The target is dihydroneopterin aldolase from Hyphomicrobiales, an enzyme of folate biosynthesis; the chain shown may be one domain of it.

Target sequence: MNDVADKTMPRKGKQENAGGSAGVEAPRRDVIFVRDYVLDCEIGVYTNEKGVTQRVRISVDVEIDATDEALNDDIAHTFDYDVIINGVRDVALNGHINLTETIAEEIAAHCLAHPRAHLVKVKVEKLDKAPGSVGVEIVRQRVGS

The binder is a small helical protein of 75 residues, and it began as follows.

Starting binder sequence: QSLFDAMVRALILLTEYEKTGDEESTREEIVEAYEAAGASRADAEKVAAVFIKLAKNPNKWKVSRYLRSVRKALQ

Computed backbone of the complex, before any changes:
Amino acid sequence: MNDVADKTMPRKGKQENAGGSAGVEAPRRDVIFVRDYVLDCEIGVYTNEKGVTQRVRISVDVEIDATDEALNDDIAHTFDYDVIINGVRDVALNGHINLTETIAEEIAAHCLAHPRAHLVKVKVEKLDKAPGSVGVEIVRQRVGS
Amino acid sequence: QSLFDAMVRALILLTEYEKTGDEESTREEIVEAYEAAGASRADAEKVAAVFIKLAKNPNKWKVSRYLRSVRKALQ
């Protein structure tokens, strides 16, 4: 019992040929979301839309880092769906907006201003215009993430 | 860089401003972000002034107030 087991591993050839297979591990991302949140929103460019509300359905998906959740079995002040809900309510219930795209961009900026948010997808649908829905879906990323 | 990217950057900088109180540095960084997004120096300075003015009166629902005030200032 003289030696610790020899740790030399003769694997150079495999490492050279596996440049893509065992490369840098991609950042693990989870998605926190609020989907199909219906609000009465003052929206639209037409005169008959001013001063009245329409049903709007908003869905938001935010990609965040997937670290720490096993070590934090407690509610921490981190990015969670309450951030999304508060942003949606702030934007959708705070006066008249002309375009669904404007709602989507304001919600996206709200989410991305939080330190853990890397990418956001926002869908805004007007529900009262047609048998289905009409609207916009945008994807925005935080620069440098 | 886009105007959207500048807008997000400015919001992040205002969060830092709330902690540091460093108004001059924050204003300068917002100007740089909007210039990088293609705004003129004059417009970037208007935008930064609006963000700083609103940050001095923070409230719980401030994101929409910031963004709409900035949009109006650039019209």
């Amino acid at each position: 019992m003289n030696d610790v087991a020899d740790k030399t591993m003769p694997r150079k050839g495999k490492q050279e040929n596996a440049g893509g297979s065992a490369g840098v591990e991609a950042p693990r991302r989870d998605v926190i979301f609020v989907r199909d949140y219906v609000l009465d929103c003052e929206i639209g460019v037409y005169t008959n839309e001013k001063g009245v509300t329409q049903r709007v359905r908003i869905s938001v998906d935010v990609e965040i880092d997937a670290t720490d959740e096993a070590l934090n079995d407690d509610i921490a002040h981190t990015f969670d769906y309450d951030v999304i809900i508060n942003g949606v309510r702030d934007v959708a219930l705070n006066g008249h907006i002309n375009l669904t795209e404007t709602i989507a961009e304001e919600i996206a900026a709200h989410c991305l201003a939080h330190p853990r948010a890397h990418l956001v997808k926002v869908k805004v649908e007007k529900l009262d215009k047609a048998p289905g829905s009409v609207g916009v879906e945008i994807v925005r990323q935080r620069v440098g993430s | 860089q886009s105007l959207f990217d500048a807008m997000v950057r400015a919001l992040i900088l205002l969060t830092e401003y709330e902690k540091t109180g460093d108004e001059e540095s924050t204003r300068e960084e917002i100007v740089e972000a909007y210039e990088a997004a293609g705004a003129s120096r004059a417009d970037a300075e208007k935008v930064a002034a609006v963000f700083i003015k609103l940050a001095k009166n923070p409230n719980k629902w401030k994101v929409s107030r910031y963004l709409r005030s900035v949009r109006k200032a650039l019209q």

The site on the target combines a helical surface running from Thr102 to Ala113, a short stretch around Asp90 to Ile97, and strand residues Arg140 and Gln141, with Val143 nearby. The binder met it with two helices. From its first helix, Phe4 lay against target Glu105, Ala108, Ala109, Leu112 and Arg140, while Val8, Leu11 and Ile12 continued along the alanine-rich surface and Asp5 touched Val143. From its fourth helix, Val63 contacted target His110, Ser64 hydrogen-bonded to Asp90 and Asn94, Leu67 rested on Glu106, and Arg68 and Arg71 formed salt bridges with Glu106. Everything described here, structures and outcomes alike, was computed from predicted models of the interface, not measured. Each variant was compared with the working design, the best one so far.

The first mutation was phenylalanine 4 to methionine, in helix 1 of the binder. Under it, the predicted affinity moved sharply downward, so the working design stayed as it was. Phe4 had covered target Glu105, Ala108, Ala109, Leu112 and Arg140; the model could not place Met4 reliably. Losing the flat aromatic ring probably cost the binder a well-defined contact.

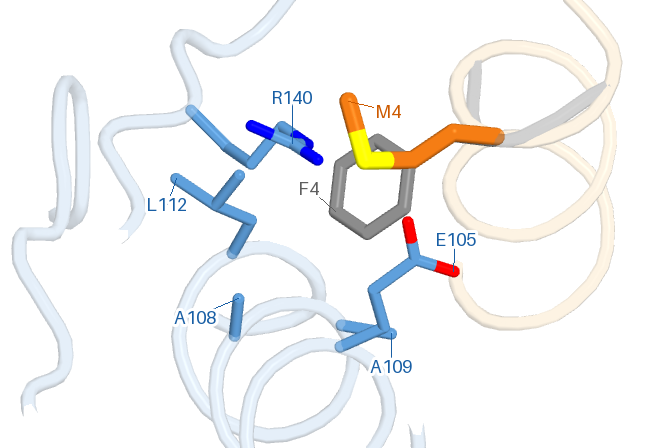
Close-up of phenylalanine 4 to methionine, laid onto the earlier design's pose, with the old side chain gray, the new one orange and target residues Glu105, Ala108, Ala109, Leu112 and Arg140 blue. Throughout, dashed lines are the polar contacts of just the one model drawn; a bond that most other predictions lack is treated as absent in the text.

Next came threonine 15 to lysine, further along helix 1. Its effect was predicted to be favorable for binding, and the mutation was carried forward. Thr15 had made no steady contact with the target, whereas Lys15 lay against target Ala113. The longer side chain probably helped by reaching a surface that threonine could not.

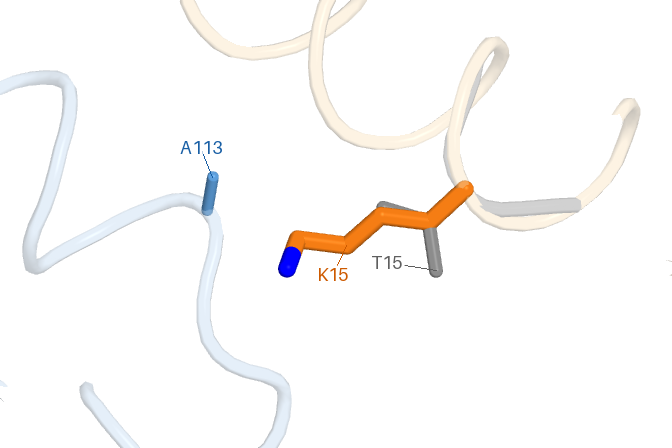
Close-up of threonine 15 to lysine, with target residue Ala113.

Isoleucine 12 to lysine put a charge into helix 1 where a greasy side chain had touched target Ala113. In its presence, predicted binding appeared greatly diminished, and the mutation was dropped. Lys12 still touched Ala113 but now sat near target Arg142, and Lys15 lost its own contact with Ala113. Repulsion between like charges is a likely contributor.

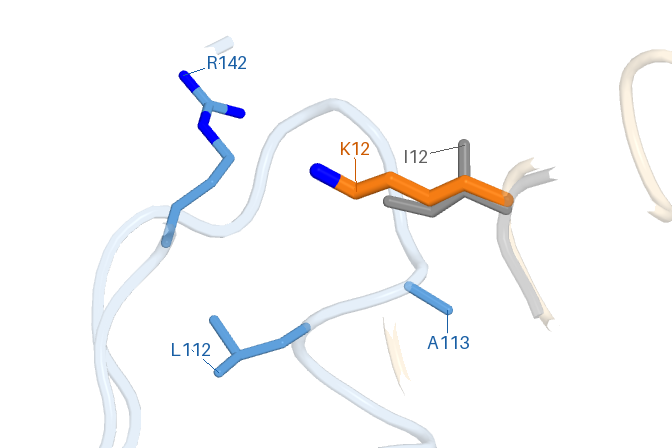
Close-up of isoleucine 12 to lysine, with target residues Leu112, Ala113 and Arg142.

The same position was then changed from isoleucine 12 to tryptophan. The binder ended up binding far worse by prediction, and the working design kept Ile12. In place of isoleucine's contact with target Ala113, Trp12 made only slight contact with Ala113 and Pro115. The large ring system was probably too bulky to settle where isoleucine had fitted.

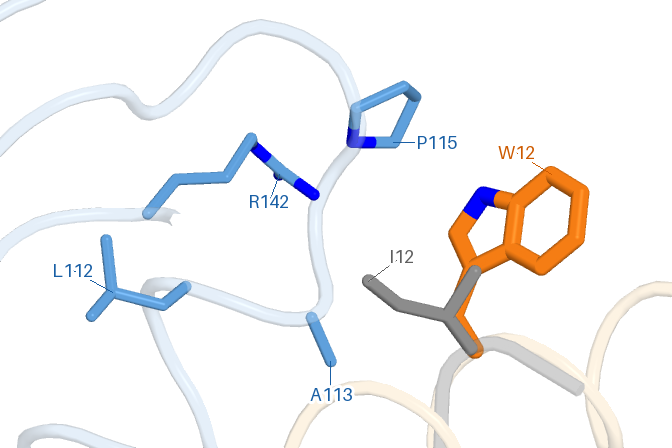
Close-up of isoleucine 12 to tryptophan, with target residues Leu112, Ala113, Pro115 and Arg142.

Two helix 1 mutations were then made together: leucine 11 to valine and lysine 15 to glutamine. Per the model, binding moved sharply downward relative to the working design, which was retained. Leu11 had contacted target Ala109 and Ala113; the shorter Val11 kept only Ala113. Gln15 grazed Ala113, where Lys15 had rested firmly. Both changes reduced contact, and the pair does not show which mattered more.

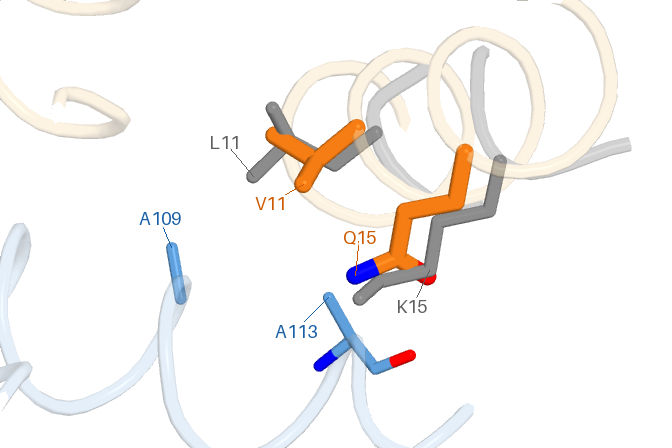
Close-up of leucine 11 to valine and lysine 15 to glutamine, with target residues Ala109 and Ala113.

Another pair combined leucine 14 to alanine in helix 1 with arginine 65 to lysine in helix 4. Judged against the working design, this variant's predicted hold on the target was firmer, and both mutations were carried forward. The contacts do not explain why. Neither Leu14 nor Ala14 touched the target steadily, and Arg65 had only brushed target Asn94, a touch Lys65 lost. Elsewhere, Lys15 lost its contact with Ala113, and Ser64 lost some of its contact with Asp90. The benefit belongs to the pair, not to either mutation alone.

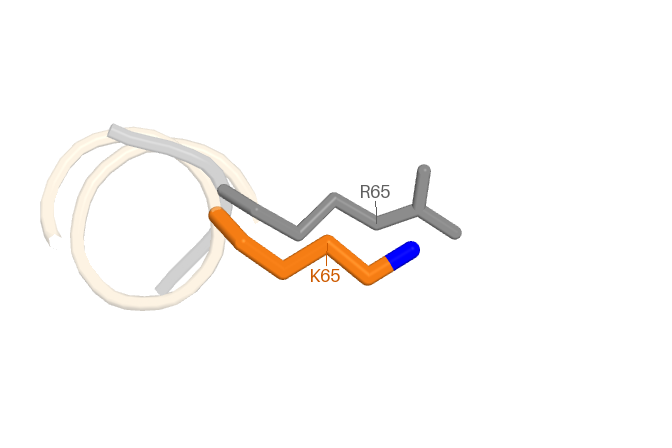
Close-up of arginine 65 to lysine, with no target residue near enough to be drawn.

Isoleucine 12 to leucine was next paired with arginine 68 to asparagine, in helix 4. Under this pair, predicted affinity moved sharply downward, and neither mutation was kept. Leu12 touched target Ala113, His114 and Pro115, more than Ile12 had. Arg68, however, had hydrogen-bonded to the backbone of target Val91 and Asn94, rested on Ile97 and formed a salt bridge with Glu106; Asn68 only grazed Asn94 and Glu106. The shorter, uncharged side chain may account for much of the loss, though leucine 12 cannot be cleared.

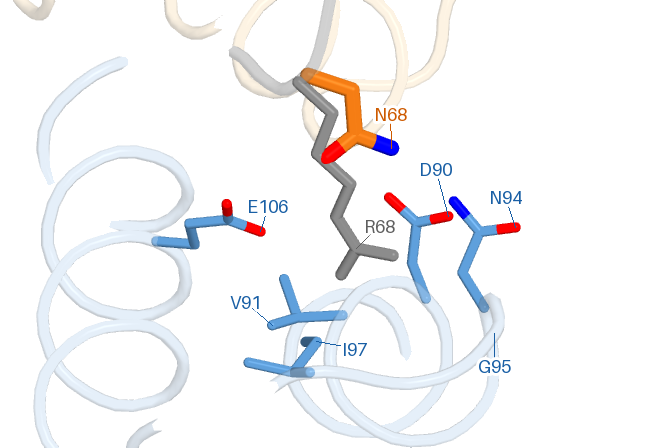
Close-up of arginine 68 to asparagine, with target residues Asp90, Val91, Asn94, Gly95, Ile97 and Glu106.

The next variant joined lysine 15 to glutamine with valine 63 to leucine, the latter in helix 4. The effect was predicted to be unfavorable for binding, and the working design stood. Gln15 made a faint contact with target Ala113. Leu63 kept valine's contact with His110 and added a backbone hydrogen bond to Asp90, but Arg68 lost its salt bridge with Glu106. That lost charge pairing may have outweighed the gains, without showing which mutation was responsible.

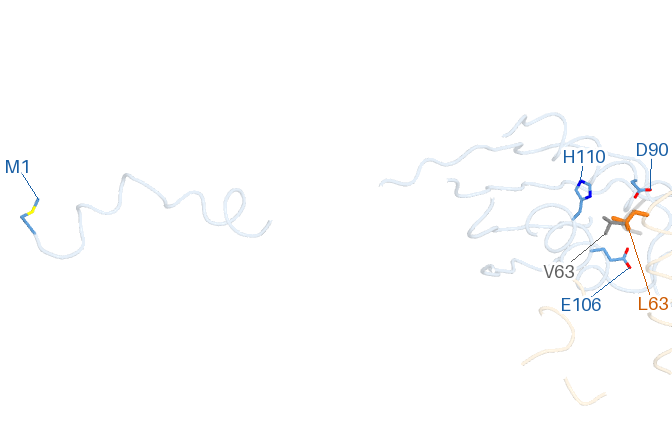
Close-up of valine 63 to leucine, with target residues Met1, Asp90, Glu106 and His110.

Phenylalanine 4 to tyrosine was then combined with lysine 62 to leucine, in the loop before helix 4. In the presence of both, predicted binding appeared strongly diminished, and both were rejected. Tyr4 hydrogen-bonded to the backbone of target Glu105 and Ala109 but lost phenylalanine's contacts with Ala108 and Leu112. Lys62 had rested against target Asp90, which Leu62 hardly reached. Losing a positive charge beside an acid may have hurt, but the two mutations cannot be separated.

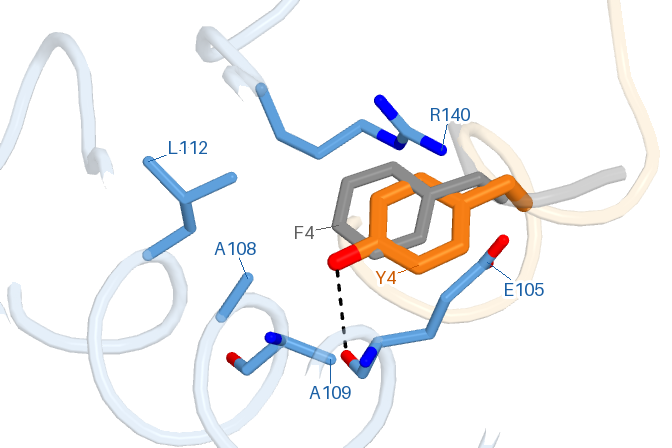
Close-up of phenylalanine 4 to tyrosine, with target residues Glu105, Ala108, Ala109, Leu112 and Arg140.

Position 63 was revisited alone, with valine 63 to threonine. The binder ended up binding better by prediction, and the mutation entered the working design. Val63 had only rested against target His110. Thr63 kept that contact, added a side-chain hydrogen bond to His110 and made a backbone hydrogen bond to Asp90, while Ser64 regained contact with Asp90. A small side chain with a polar group probably suits the histidine better than a purely greasy one.

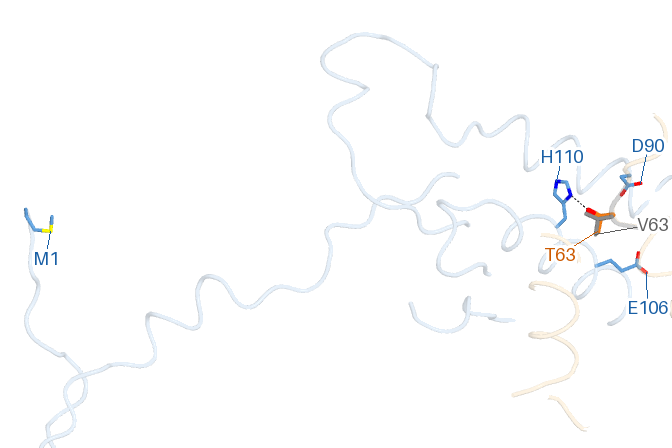
Close-up of valine 63 to threonine, with target residues Met1, Asp90, Glu106 and His110.

At the head of helix 1, phenylalanine 4 to isoleucine followed. Per the model, binding moved downward relative to the working design, so Phe4 stayed. Ile4 held on to target Ala109 and Arg140 but lost Glu105, Ala108 and Leu112. Although Met7 and Ser64 gained contacts, the smaller, non-aromatic side chain probably covered too little of the surface.

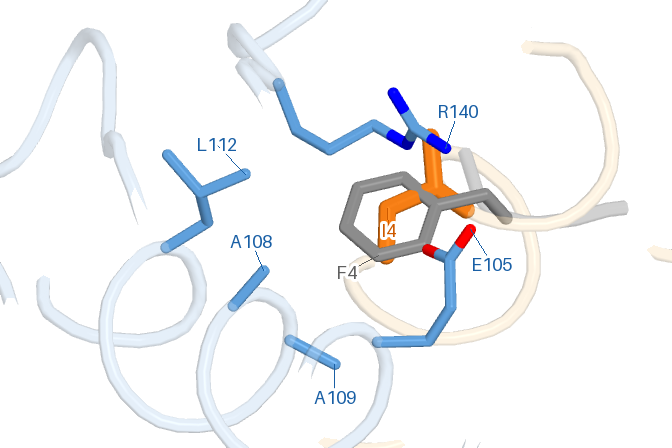
Close-up of phenylalanine 4 to isoleucine, with target residues Glu105, Ala108, Ala109, Leu112 and Arg140.

Arginine 68 to tyrosine tested the helix 4 arginine by itself. Judged against the working design, this variant's predicted hold on the target was looser, and Arg68 was retained. Tyr68 made no steady contact, so the salt bridge with target Glu106 and the hydrogen bonds to the backbone of Val91 and Asn94 disappeared. New hydrogen bonds from Ser64 did not make up for them, probably because tyrosine lacks the positive charge that Glu106 favors.

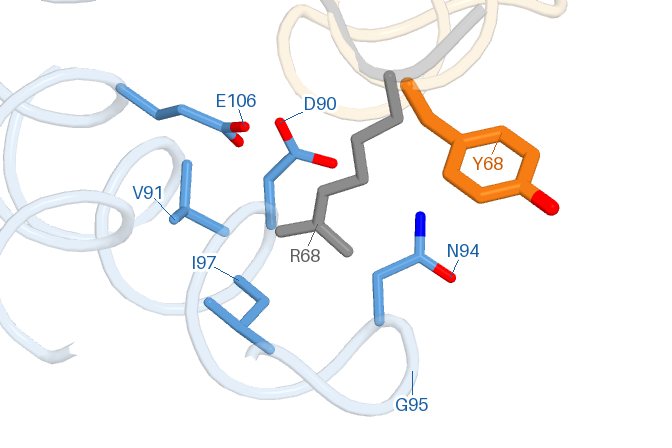
Close-up of arginine 68 to tyrosine, with target residues Asp90, Val91, Asn94, Gly95, Ile97 and Glu106.

With phenylalanine 4 to lysine, a charge replaced the ring. Under this mutation, predicted affinity moved downward, and it was not adopted. Lys4 formed a salt bridge with target Glu105 but lost the contacts with Ala108, Ala109 and Leu112, and it lay near the like-charged Arg140. One favorable charge pair probably could not replace the broad greasy contact.

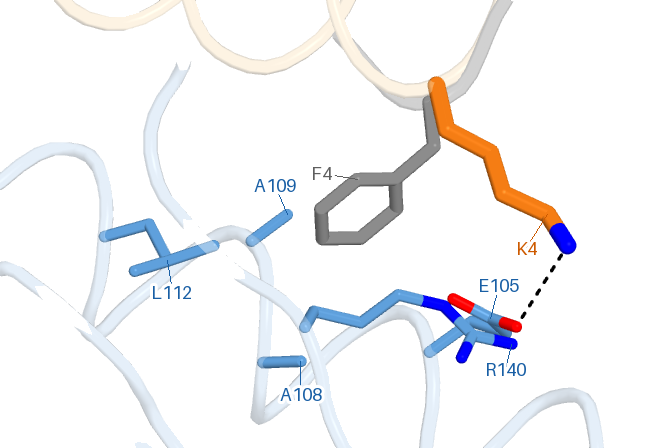
Close-up of phenylalanine 4 to lysine, with target residues Glu105, Ala108, Ala109, Leu112 and Arg140.

Arginine 71 to leucine changed the far end of the helix 4 contact. Its effect was predicted to be strongly unfavorable for binding, leaving the working design unchanged. Arg71 had formed a salt bridge with target Glu106; Leu71, which the model could not position with confidence, has no charge with which to form one. That missing charge is the likeliest reason.

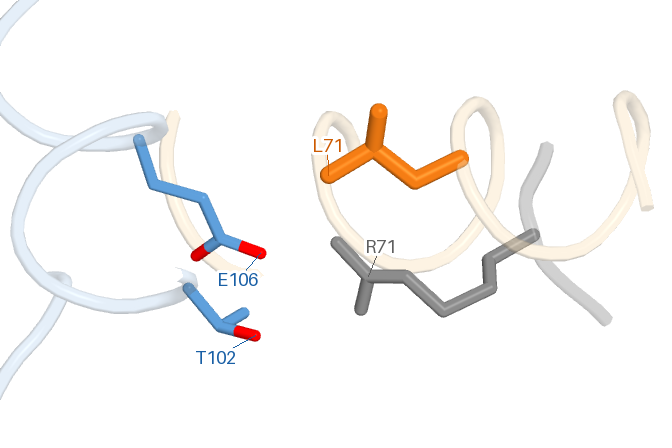
Close-up of arginine 71 to leucine, with target residues Thr102 and Glu106.

In helix 1, aspartate 5 to tyrosine came next. In its presence, predicted binding appeared diminished, and Asp5 remained. The contacts offer no explanation: Tyr5 kept aspartate's contact with target Val143 and added a hydrogen bond to the backbone of Gln141, while Ser64 gained one to Asn94.

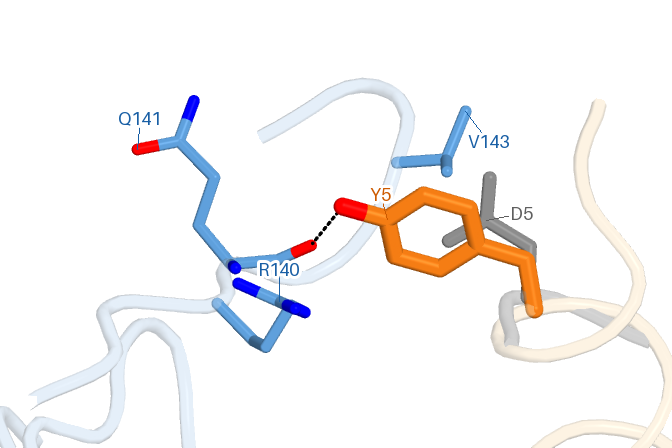
Close-up of aspartate 5 to tyrosine, with target residues Arg140, Gln141 and Val143.

Serine 64 to arginine placed a long, charged side chain in helix 4. The binder ended up binding far worse by prediction, and Ser64 was kept. Ser64 had hydrogen-bonded to target Asp90 and rested on it. Arg64 instead reached the backbone of Val91 and touched Asn94 and Ile97, while Lys62 lost Asp90 and Thr63 lost His110. The much larger side chain probably disturbed its neighbors' contacts.

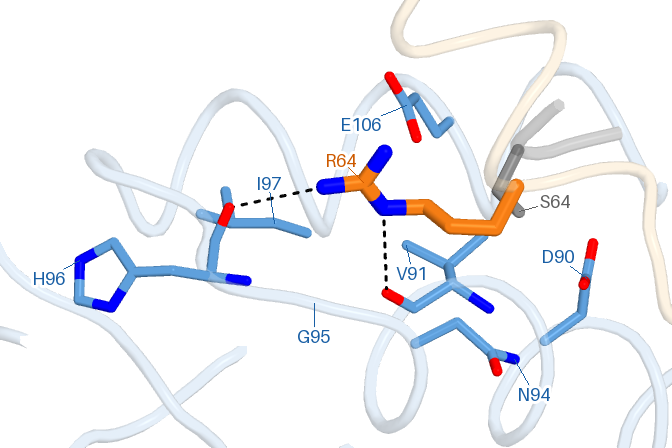
Close-up of serine 64 to arginine, with target residues Asp90, Val91, Asn94, Gly95, His96, Ile97 and Glu106.

Beside it, threonine 63 to asparagine was tried. Per the model, binding moved sharply downward relative to the working design, which kept Thr63. Thr63 had hydrogen-bonded to target His110 and Asp90; Asn63 had no reliably predicted placement. Polarity alone was evidently not enough in the model, and asparagine's larger side chain may fit less well.

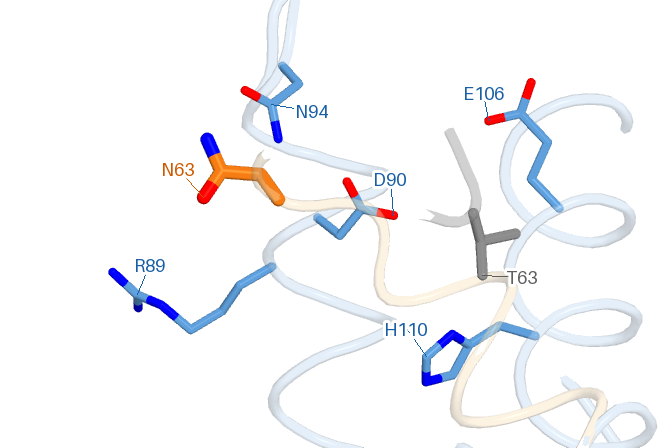
Close-up of threonine 63 to asparagine, laid onto the earlier design's pose, with target residues Arg89, Asp90, Asn94, Glu106 and His110.

A further pair joined phenylalanine 4 to leucine with arginine 71 to serine. Judged against the working design, this variant's predicted hold on the target was far looser, and neither mutation was accepted. Neither new side chain could be placed confidently. Leucine lacks the aromatic ring and serine lacks the charge that paired with target Glu106, so both may have contributed, in unknown shares.

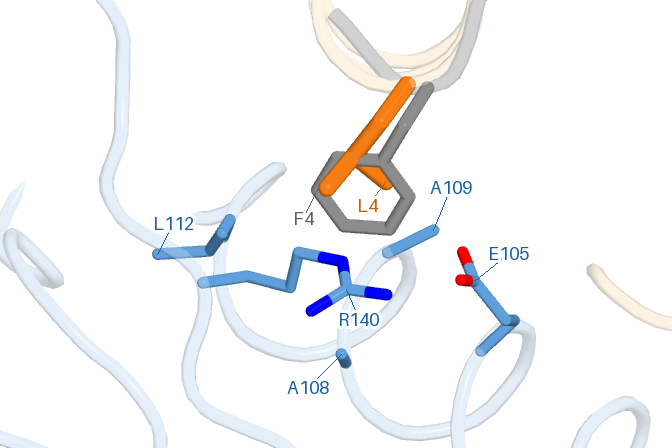
Close-up of phenylalanine 4 to leucine, laid onto the earlier design's pose, with target residues Glu105, Ala108, Ala109, Leu112 and Arg140.

The last variant carried phenylalanine 4 to aspartate. Under this mutation, predicted affinity moved sharply downward, and Phe4 stayed in place. The model gave no dependable position for Asp4. A small, negatively charged side chain is probably a poor substitute for a ring beside target Glu105, which is itself negative.

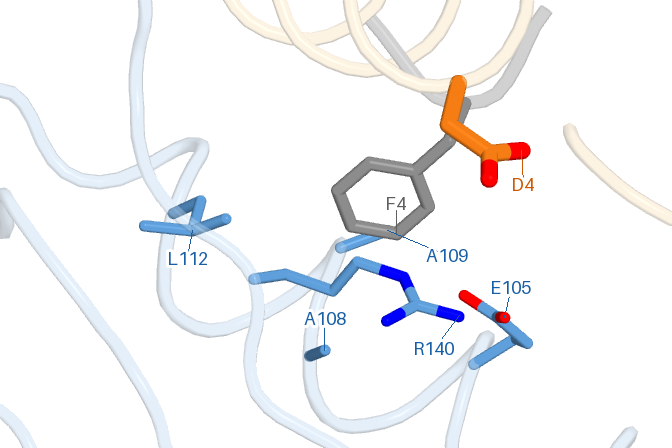
Close-up of phenylalanine 4 to aspartate, with target residues Glu105, Ala108, Ala109, Leu112 and Arg140.

The best design overall was therefore the one reached with valine 63 to threonine, which also carried threonine 15 to lysine, leucine 14 to alanine and arginine 65 to lysine. It was predicted to bind far better than the starting binder, with a confidently modelled interface.

Final binder sequence: QSLFDAMVRALILAKEYEKTGDEESTREEIVEAYEAAGASRADAEKVAAVFIKLAKNPNKWKTSKYLRSVRKALQ

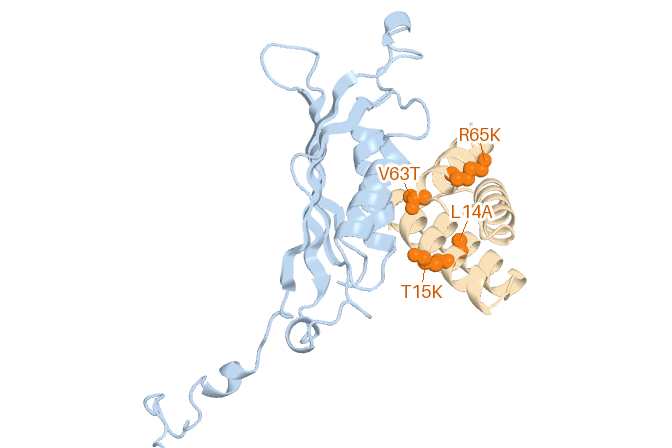
The whole final complex, with the target pale blue, the binder pale orange and the side chains that differ from the start shown as orange spheres.

Taken together, the predictions favor a binder with a greasy first helix and a polar, positively charged fourth. Position 4 wants phenylalanine against target Ala108, Ala109 and Leu112: every replacement fared worse, although tyrosine and leucine were tried only alongside other mutations. Position 12 favors isoleucine near Ala113 over lysine or tryptophan; leucine there was never tested alone. Leucine 11 also seems worth keeping, though its only test was in a pair.

On the fourth helix, position 63 favors a small side chain that can hydrogen-bond to His110, and threonine served better than valine or asparagine. Position 64 favors a compact serine beside Asp90 over a bulky arginine. Positions 68 and 71 favor arginine, whose positive charge answers Glu106.

Lysine at position 15 helped when introduced, even though its contact with Ala113 did not persist. Alanine 14 and lysine 65 helped only as a pair, for reasons the contacts leave open, as they do for the preference for aspartate over tyrosine at position 5. What the predictions advise against is a positive charge at position 12 near Arg142, an acid at position 4 beside Glu105, and the loss of the arginines that face Glu106.